The target was translation initiation factor 1A, a protein that helps the ribosome begin protein synthesis; the sequence used may represent only one domain. The site lay mostly in loops, with some strand residues, and mixed hydrophobic with charged side chains. The binder was a nanobody. All structures and binding effects were predicted from computer models of the interface, and none was measured.

Target sequence: MSSKKELEKEEQKKQEEIRRAKLPRKENLELFGVVLQLFGGDQIKVSCEDGIERMCRIPGKIKKRVWIRERDIVIVRLWDFQPIKADIIWRYTGVQAEHLKKKGFLNKLPL

Starting nanobody: EVQLVESGGGLVQPGGSLRLSCAASGRTSSIVVMGWFRQAPGKGRELVASIRFSGDSKYYPDSVEGRFTISRDNAKRMVYLQMNSLRAEDTAVYYCAAIVLEPPLQFEIYWGQGTQVTVSS

A model of the two together, with the target as the first chain:
Amino acid sequence: MSSKKELEKEEQKKQEEIRRAKLPRKENLELFGVVLQLFGGDQIKVSCEDGIERMCRIPGKIKKRVWIRERDIVIVRLWDFQPIKADIIWRYTGVQAEHLKKKGFLNKLPL
Amino acid sequence: EVQLVESGGGLVQPGGSLRLSCAASGRTSSIVVMGWFRQAPGKGRELVASIRFSGDSKYYPDSVEGRFTISRDNAKRMVYLQMNSLRAEDTAVYYCAAIVLEPPLQFEIYWGQGTQVTVSS
């Protein structure tokens, strides 16, 4: 009985996490990406859904809140008029990334 | 295709003001960002203001912050640059630029022909 109740609570938490998964808005210069390699100085190489690998930076707000690892799924925002550069603005959890993959949102990434 | 035409350049004294206008025509519904660049003789092009059409987010470098203001009239597909407290170092050709989202997922940059701004005492 407590095991079933705990399992239902975990499933509800998982569904809430999935509901919070934001999608990139192309009109805001946002793209899906997968982290390829971390470098010093807050530089991260990301393979983006448009087929371009970019050296991205982590804004201070994101750096304080999340730990980014290789193969994490992220949203990057391209710099105005410098589209080879971008900032990482979001990192998906494993639960969110699996949901996006199942829904076909990550098909253009090299996963 | 998008065409950009700048206007409003001219000669002004230090401390003066000018307002530049940029008219966009053609396939303007796919424009996602517009901005202003300037190029002084012997130098590269420098971004001095940009505005994102989603949410009207604006950017200015430190060299013009507080003096220049970008704005747009969405209905007319016009973007403006209000330049106040002009200095001699603001002398340049000013270019309007636009980022256009092209299918399937490409960002193309279009440029105007430029308008001269001269700040001289």

Residues are numbered sequentially along each chain, without an antibody numbering scheme. In the starting model, binder V33, F37, L47, A97, I99 and I109 surrounded target F81. Binder CDR2 engaged target D80 through S50 and R52, while F107 in CDR3 lay against target L29, L31 and L78.

In trial 1, V33I, F53I and P104D together seemed to diminish predicted affinity. In CDR1, the longer I33 kept target L29 and F81 and also reached D80, but binder I99 lost L29 and D80. Neither of the other positions touched the target steadily, before or after. The starting design was retained.

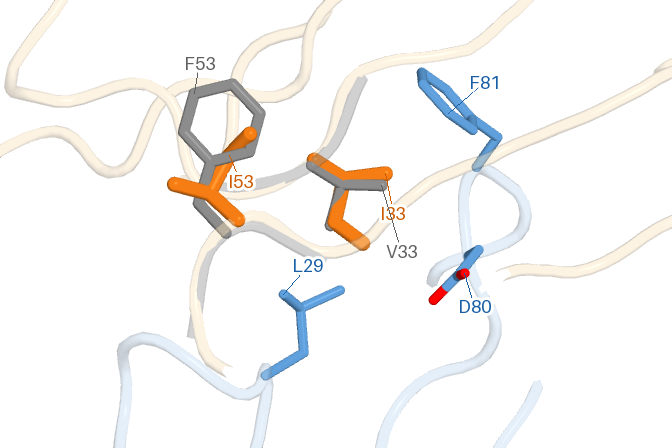
Binder V33I and F53I are shown with target L29, D80 and F81, with old side chains in gray, new ones in orange and target residues in blue. Here and below, any dashes link polar atoms that lie close in one sampled model; a bond that most other predictions lack is treated as absent in the text.

In trial 2, the S50R, A97L and I99K variant was a far worse predicted binder than the starting design. It could not be placed reliably on the target. Binder S50 had hydrogen-bonded to target D80, and A97 and I99 had lain against F81. Added bulk and charge around that aromatic ring may have disrupted its hydrophobic surroundings.

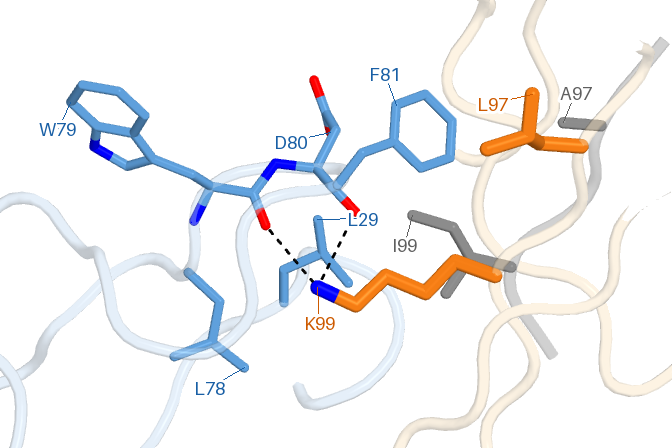
Binder I99K and A97L are shown with target L29, L78, W79, D80 and F81.

In trial 3, S54V, P104D and L105T strengthened the binder's modelled hold. V54 gave up the serine's hydrogen bond to target N28 and rested against E27, while binder R52 bonded to N28 instead. In CDR3, D104 formed a salt bridge with target K108, and T105 exchanged some of the leucine's packing for a hydrogen bond to target K26. Polar groups plausibly suited this lysine-bearing edge. All three replacements were carried forward.

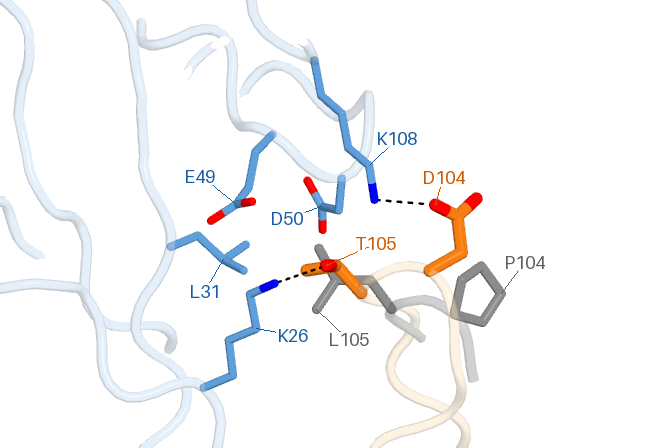
Binder L105T and P104D are shown with target K26, L31, E49, D50 and K108.

In trial 4, V54P, Q106E and I109V amounted to a large predicted setback. P54 still met target E27 and V109 still met F81, but binder R52 lost its side-chain bond to N28, and F107 lost target L78. E106 no longer grazed target D50, possibly because the two acids repelled each other.

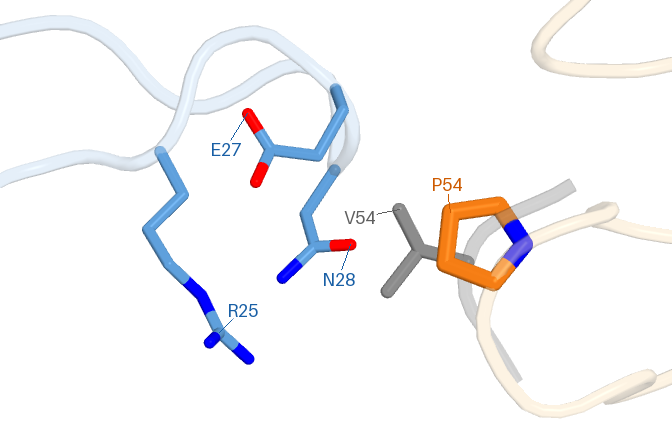
Binder V54P is shown with target R25, E27 and N28.

In trial 5, the V32G, R52L and Y59F variant was expected to associate far less readily than the best design so far. No dependable binding arrangement emerged. Leucine could supply neither binder R52's salt bridge to target D80 nor its hydrogen bonds to N28 and L78, and glycine removed the side chain that had met target E27 and L29. Binder Y59 had only brushed D80.

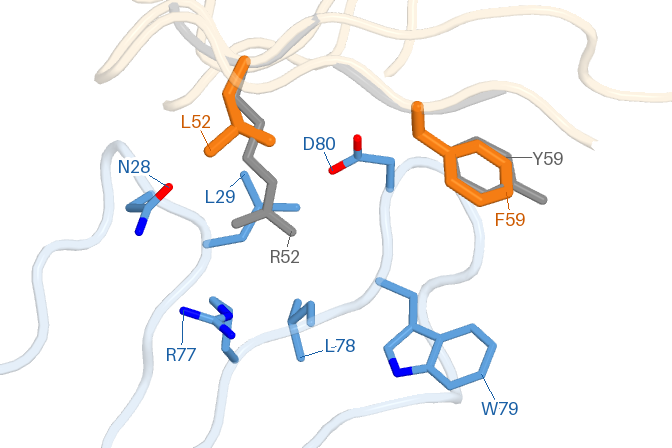
Binder R52L and Y59F are shown with target N28, L29, R77, L78, W79 and D80, with the variant laid onto the earlier pose.

In trial 6, the V33A, S50R and A98I variant was seemingly a weaker binder in the model. R50 formed a salt bridge with target D80, but neighbouring binder R52 lost its bonds to N28. The smaller A33 withdrew from target L29 and D80 and only skimmed F81, while I98 remained as peripheral as the alanine. The new charge pair apparently did not offset the losses.

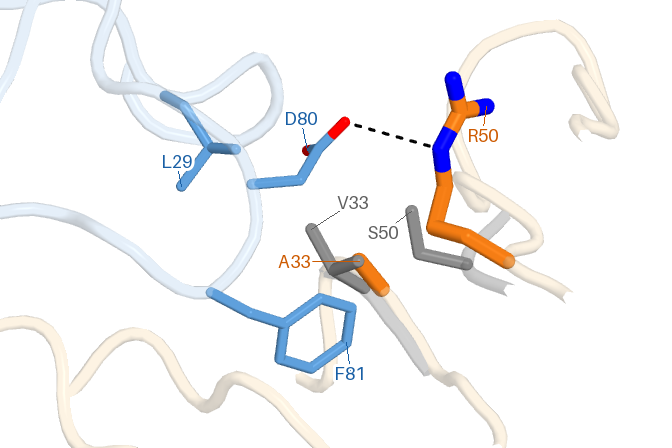
Binder S50R and V33A are shown with target L29, D80 and F81.

In trial 7, S30G, V33I and P103G seemed to enhance predicted affinity. I33 met target L29, D80 and F81, as the valine had, and neither glycine made steady contact. Binder T105 gained target L31 and D50, and Q106 bonded to the D50 backbone, although binder S50 lost its bond to D80. Replacing the proline may have let CDR3 settle differently, but this was not tested alone. All three replacements were kept.

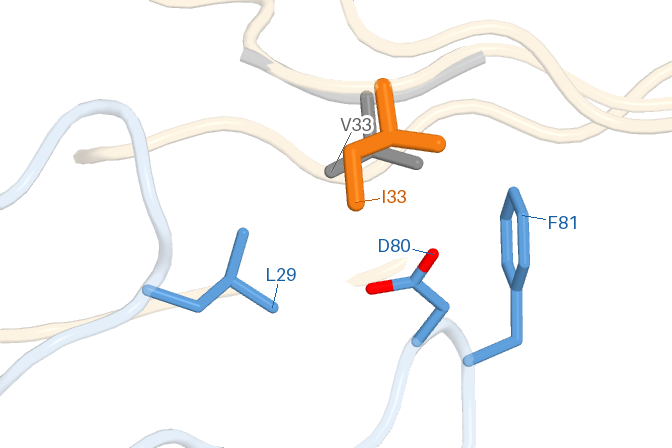
Binder V33I is shown with target L29, D80 and F81.

In trial 8, the G35P and A97L variant was computed to be a far worse binder than the best design so far. Its position on the target was unresolved. Binder G35 had grazed target F81 and A97 had rested against it, so larger residues may have filled the ring's space. Proline could also have distorted the binder's backbone.

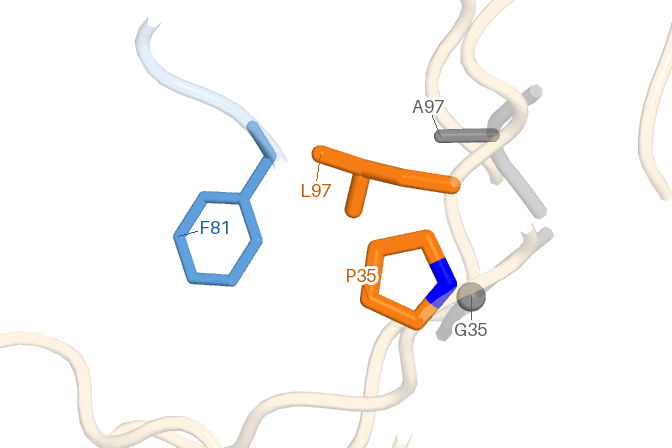
Binder G35P and A97L are shown with target F81.

In trial 9, G35I, A97P and F107Y greatly weakened the predicted hold. The model gave no trustworthy complex. Both small binder residues beside target F81 had again been enlarged, and Y107 added a hydroxyl where the phenylalanine had met target K26, L29, L31 and L78. Crowding or a poorly accommodated polar group could each have contributed.

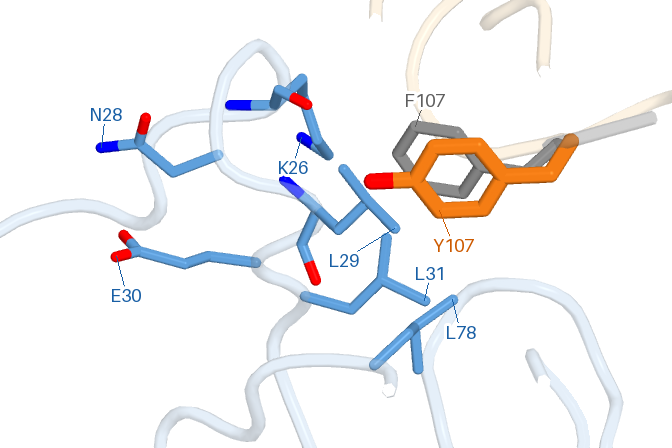
Binder F107Y is shown with target K26, N28, L29, E30, L31 and L78, with the variant laid onto the earlier pose.

In trial 10, V32P and T105L were a predicted setback. P32 sat more firmly against target E27 and L29 than the valine had, and L105 reached target K26 and K108 while leaving L31. Binder S50 regained D80, but L101 lost K26, I99 lost D80 and Q106 lost its bond to the D50 backbone. The larger leucine may have displaced its CDR3 neighbours.

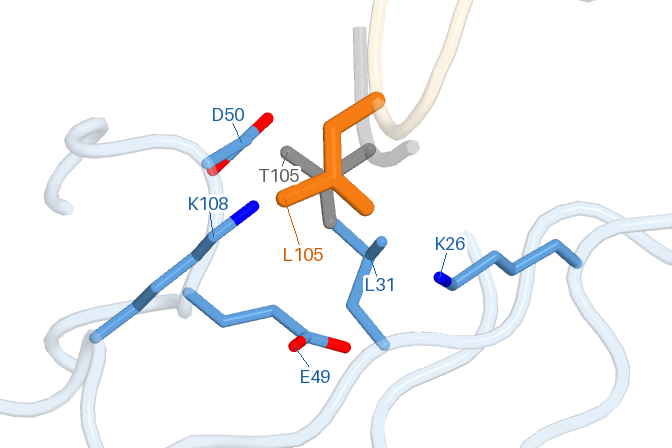
Binder T105L is shown with target K26, L31, E49, D50 and K108.

In trial 11, the I33V and R52S variant was expected to associate less readily than the best design so far. V33 touched the same target residues as the isoleucine. S52 hydrogen-bonded to target N28 and removed a positive charge near target R77, but gave up the salt bridge to D80. That loss was a plausible cause, although binder Q106 also lost its bond to D50.

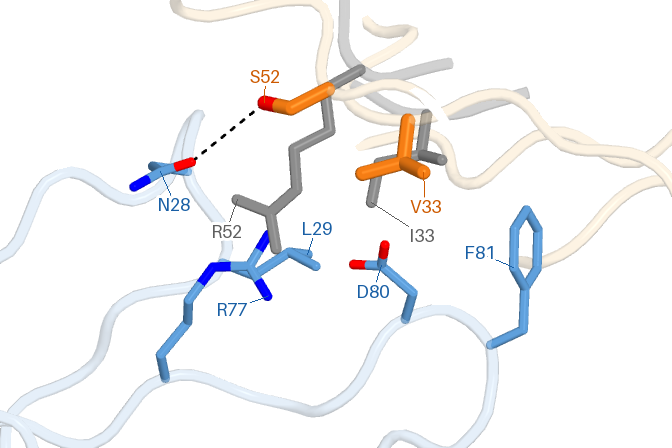
Binder I33V and R52S are shown with target N28, L29, R77, D80 and F81.

In trial 12, the S50L, V54E and I109F variant was modelled as a much weaker binder. E54 formed a salt bridge with target R25 but sat close to the like-charged E27, and L50 placed a nonpolar group against target D80. F109 kept the isoleucine's contacts with target F81 and P83. Binder I99 lost D80 and T105 lost L31, suggesting a poorer fit beyond the replaced residues.

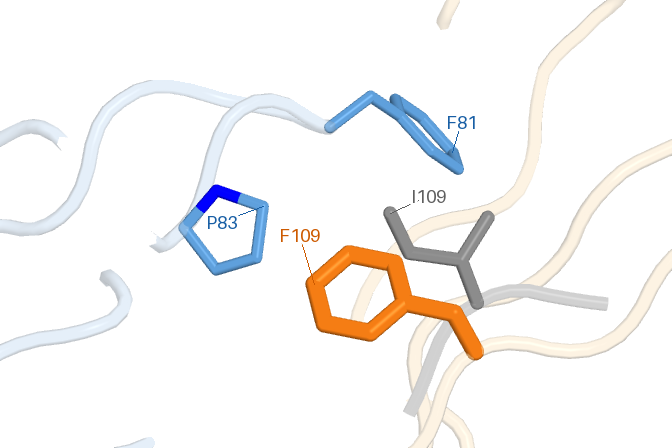
Binder I109F is shown with target F81 and P83.

In trial 13, R52F, V54F and A98L appeared to lower predicted affinity. F52 lay along target E27, N28 and L29 but could not pair with D80. F54 had less contact with E27 than the valine, and L98 still only brushed target F81. Aromatic packing apparently did not compensate for the salt bridge, and binder I33 also lost L29.

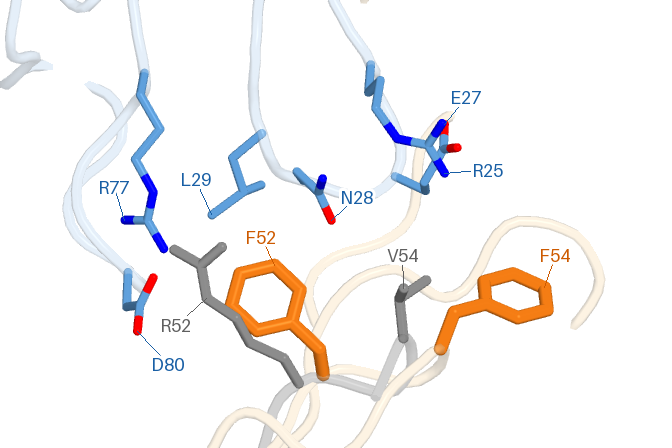
Binder R52F and V54F are shown with target R25, E27, N28, L29, R77 and D80.

In trial 14, the R52E and F107Y variant was a worse predicted binder than the best design so far. It adopted a different pose, with E52 near target E17, T93 and G94, and Y107 against target R65, V66 and W90 and bonded to the R91 backbone. Reversing the charge that had paired with target D80 probably disfavored the original site, though the tyrosine may have contributed.

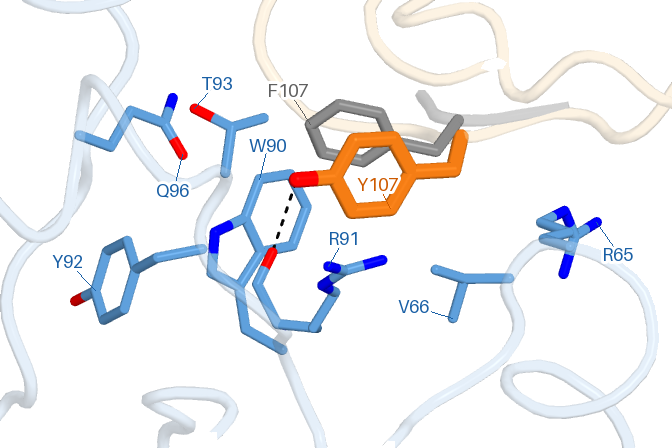
Binder F107Y is shown with target R65, V66, W90, R91, Y92, T93 and Q96, with the old binder laid onto the new pose.

In trial 15, V32Y, A97V and D104R left the computed hold far weaker. No reliable pose was found. R104 replaced the acidic partner of target K108 with a like charge, and V97 added bulk beside target F81. Y32 introduced a large ring where the valine had lightly touched target K26, E27 and L29.

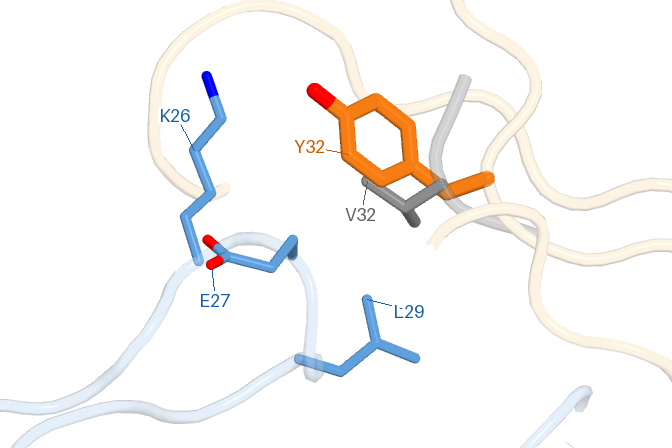
Binder V32Y is shown with target K26, E27 and L29.

In trial 16, A98L, L101Y and T105I were a major predicted setback. The variant's placement was uncertain. Binder L101 had rested on target K26, T105 on L31, E49 and D50, and A98 had skimmed F81. All three side chains grew, which may have crowded CDR3, but the earlier contacts did not identify a cause.

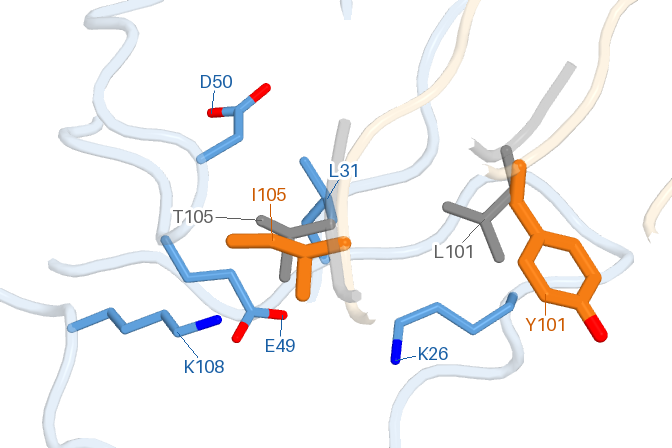
Binder T105I and L101Y are shown with target K26, L31, E49, D50 and K108.

In trial 17, the I33Y, G35Y and Q106R variant was expected to associate much less readily than the best design so far. It yielded no convincing complex. The tyrosines replaced binder residues bordering target F81 and probably overfilled that space, while R106 replaced the glutamine that had bonded to the target D50 backbone.

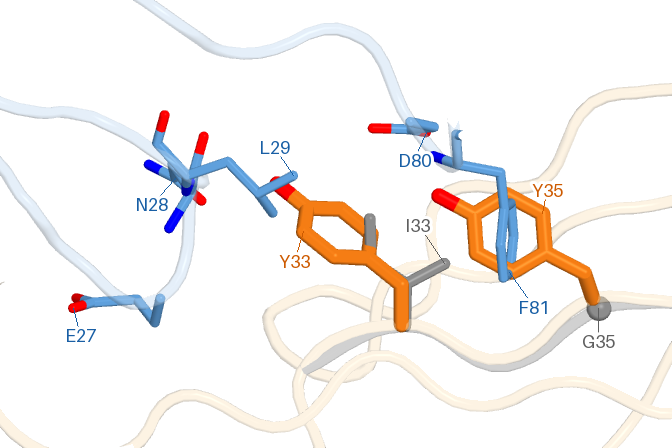
Binder I33Y and G35Y are shown with target E27, N28, L29, D80 and F81, with the variant laid onto the earlier pose.

In trial 18, the V32L and F53I variant was seemingly a stronger binder in the model. L32 settled against target E27, which the valine had only grazed, and binder R52 gained a hydrogen bond to the E27 backbone. Position 53 made no steady contact with either side chain, so any contribution was probably indirect. Both replacements were carried forward.

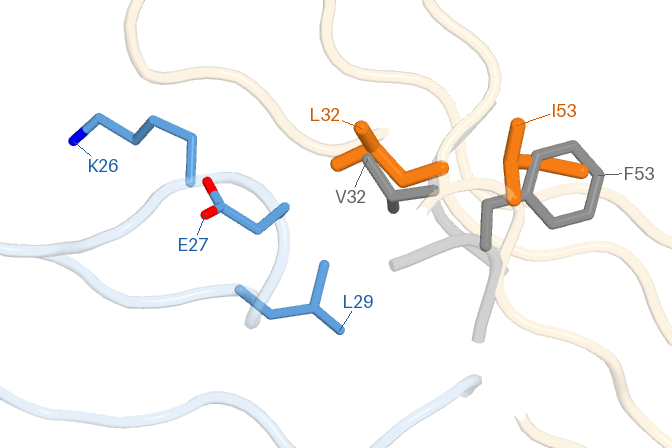
Binder V32L and F53I are shown with target K26, E27 and L29.

In trial 19, V54R, D104P and T105L seemed to diminish predicted affinity sharply. R54 lay against target E27 without forming a salt bridge. P104 and L105 still left the loop touching target K108, but without the aspartate's salt bridge or the threonine's hydrogen bond. As in trial 10, binder L101 lost K26 and Q106 lost the D50 backbone. Binder R52 also lost its bond to E27.

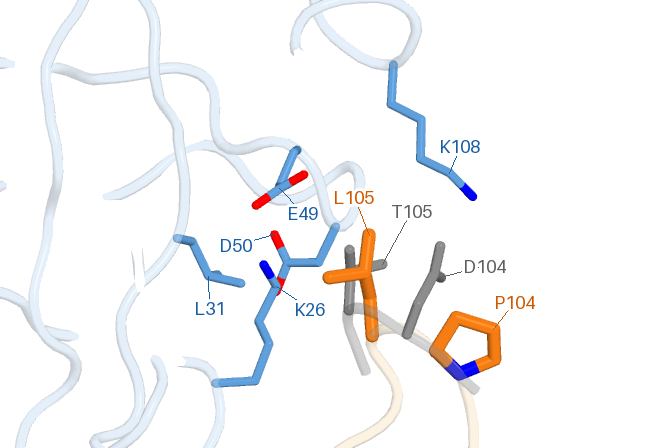
Binder T105L and D104P are shown with target K26, L31, E49, D50 and K108.

The best design overall came from trial 18 and carried S30G, V32L, V33I, F53I, S54V, P103G, P104D and L105T. Its interface was modelled with confidence, and it was predicted to bind far better than the start. It included all three replacements from trial 1, showing that a poor combined result need not rule out its components.

Final nanobody: EVQLVESGGGLVQPGGSLRLSCAASGRTSGILIMGWFRQAPGKGRELVASIRIVGDSKYYPDSVEGRFTISRDNAKRMVYLQMNSLRAEDTAVYYCAAIVLEGDTQFEIYWGQGTQVTVSS

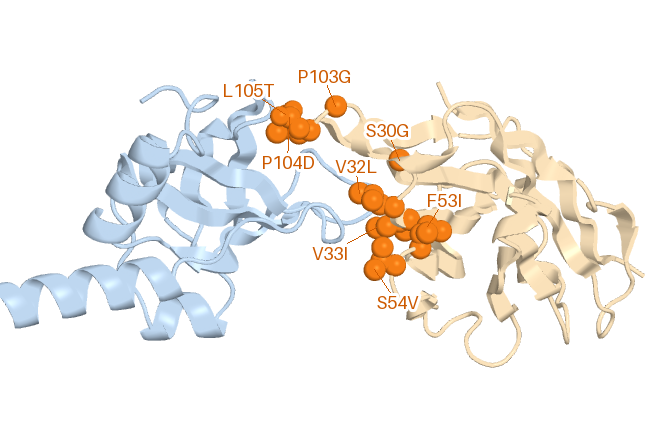
The whole final complex is shown with the target in pale blue, the binder in pale orange and side chains that differ from the start as orange spheres.

Because replacements were always tested in groups, the preferences at single positions remain inferences. The predictions favored a hydrophobic enclosure for target F81, formed by binder I33, F37, L47, A97, I99 and I109, with positions 35 and 97 kept small. Every variant that replaced G35 or A97 lacked a reliable pose. They also favored phenylalanine at binder position 107 against target L29, L31 and L78, and medium aliphatic residues at 32 and 101 against target E27 and K26, with valine at 54 near E27.

Around this core, the predictions favored matched polar groups: binder R52 with target D80 and the E27 backbone, D104 and T105 with target K108, and Q106 with the target D50 backbone. They disfavored combinations that removed R52, enlarged S50 or A98, put a larger hydrophobic residue at 105 or crowded target F81. A new salt bridge or extra packing was not enough when neighbouring contacts were lost.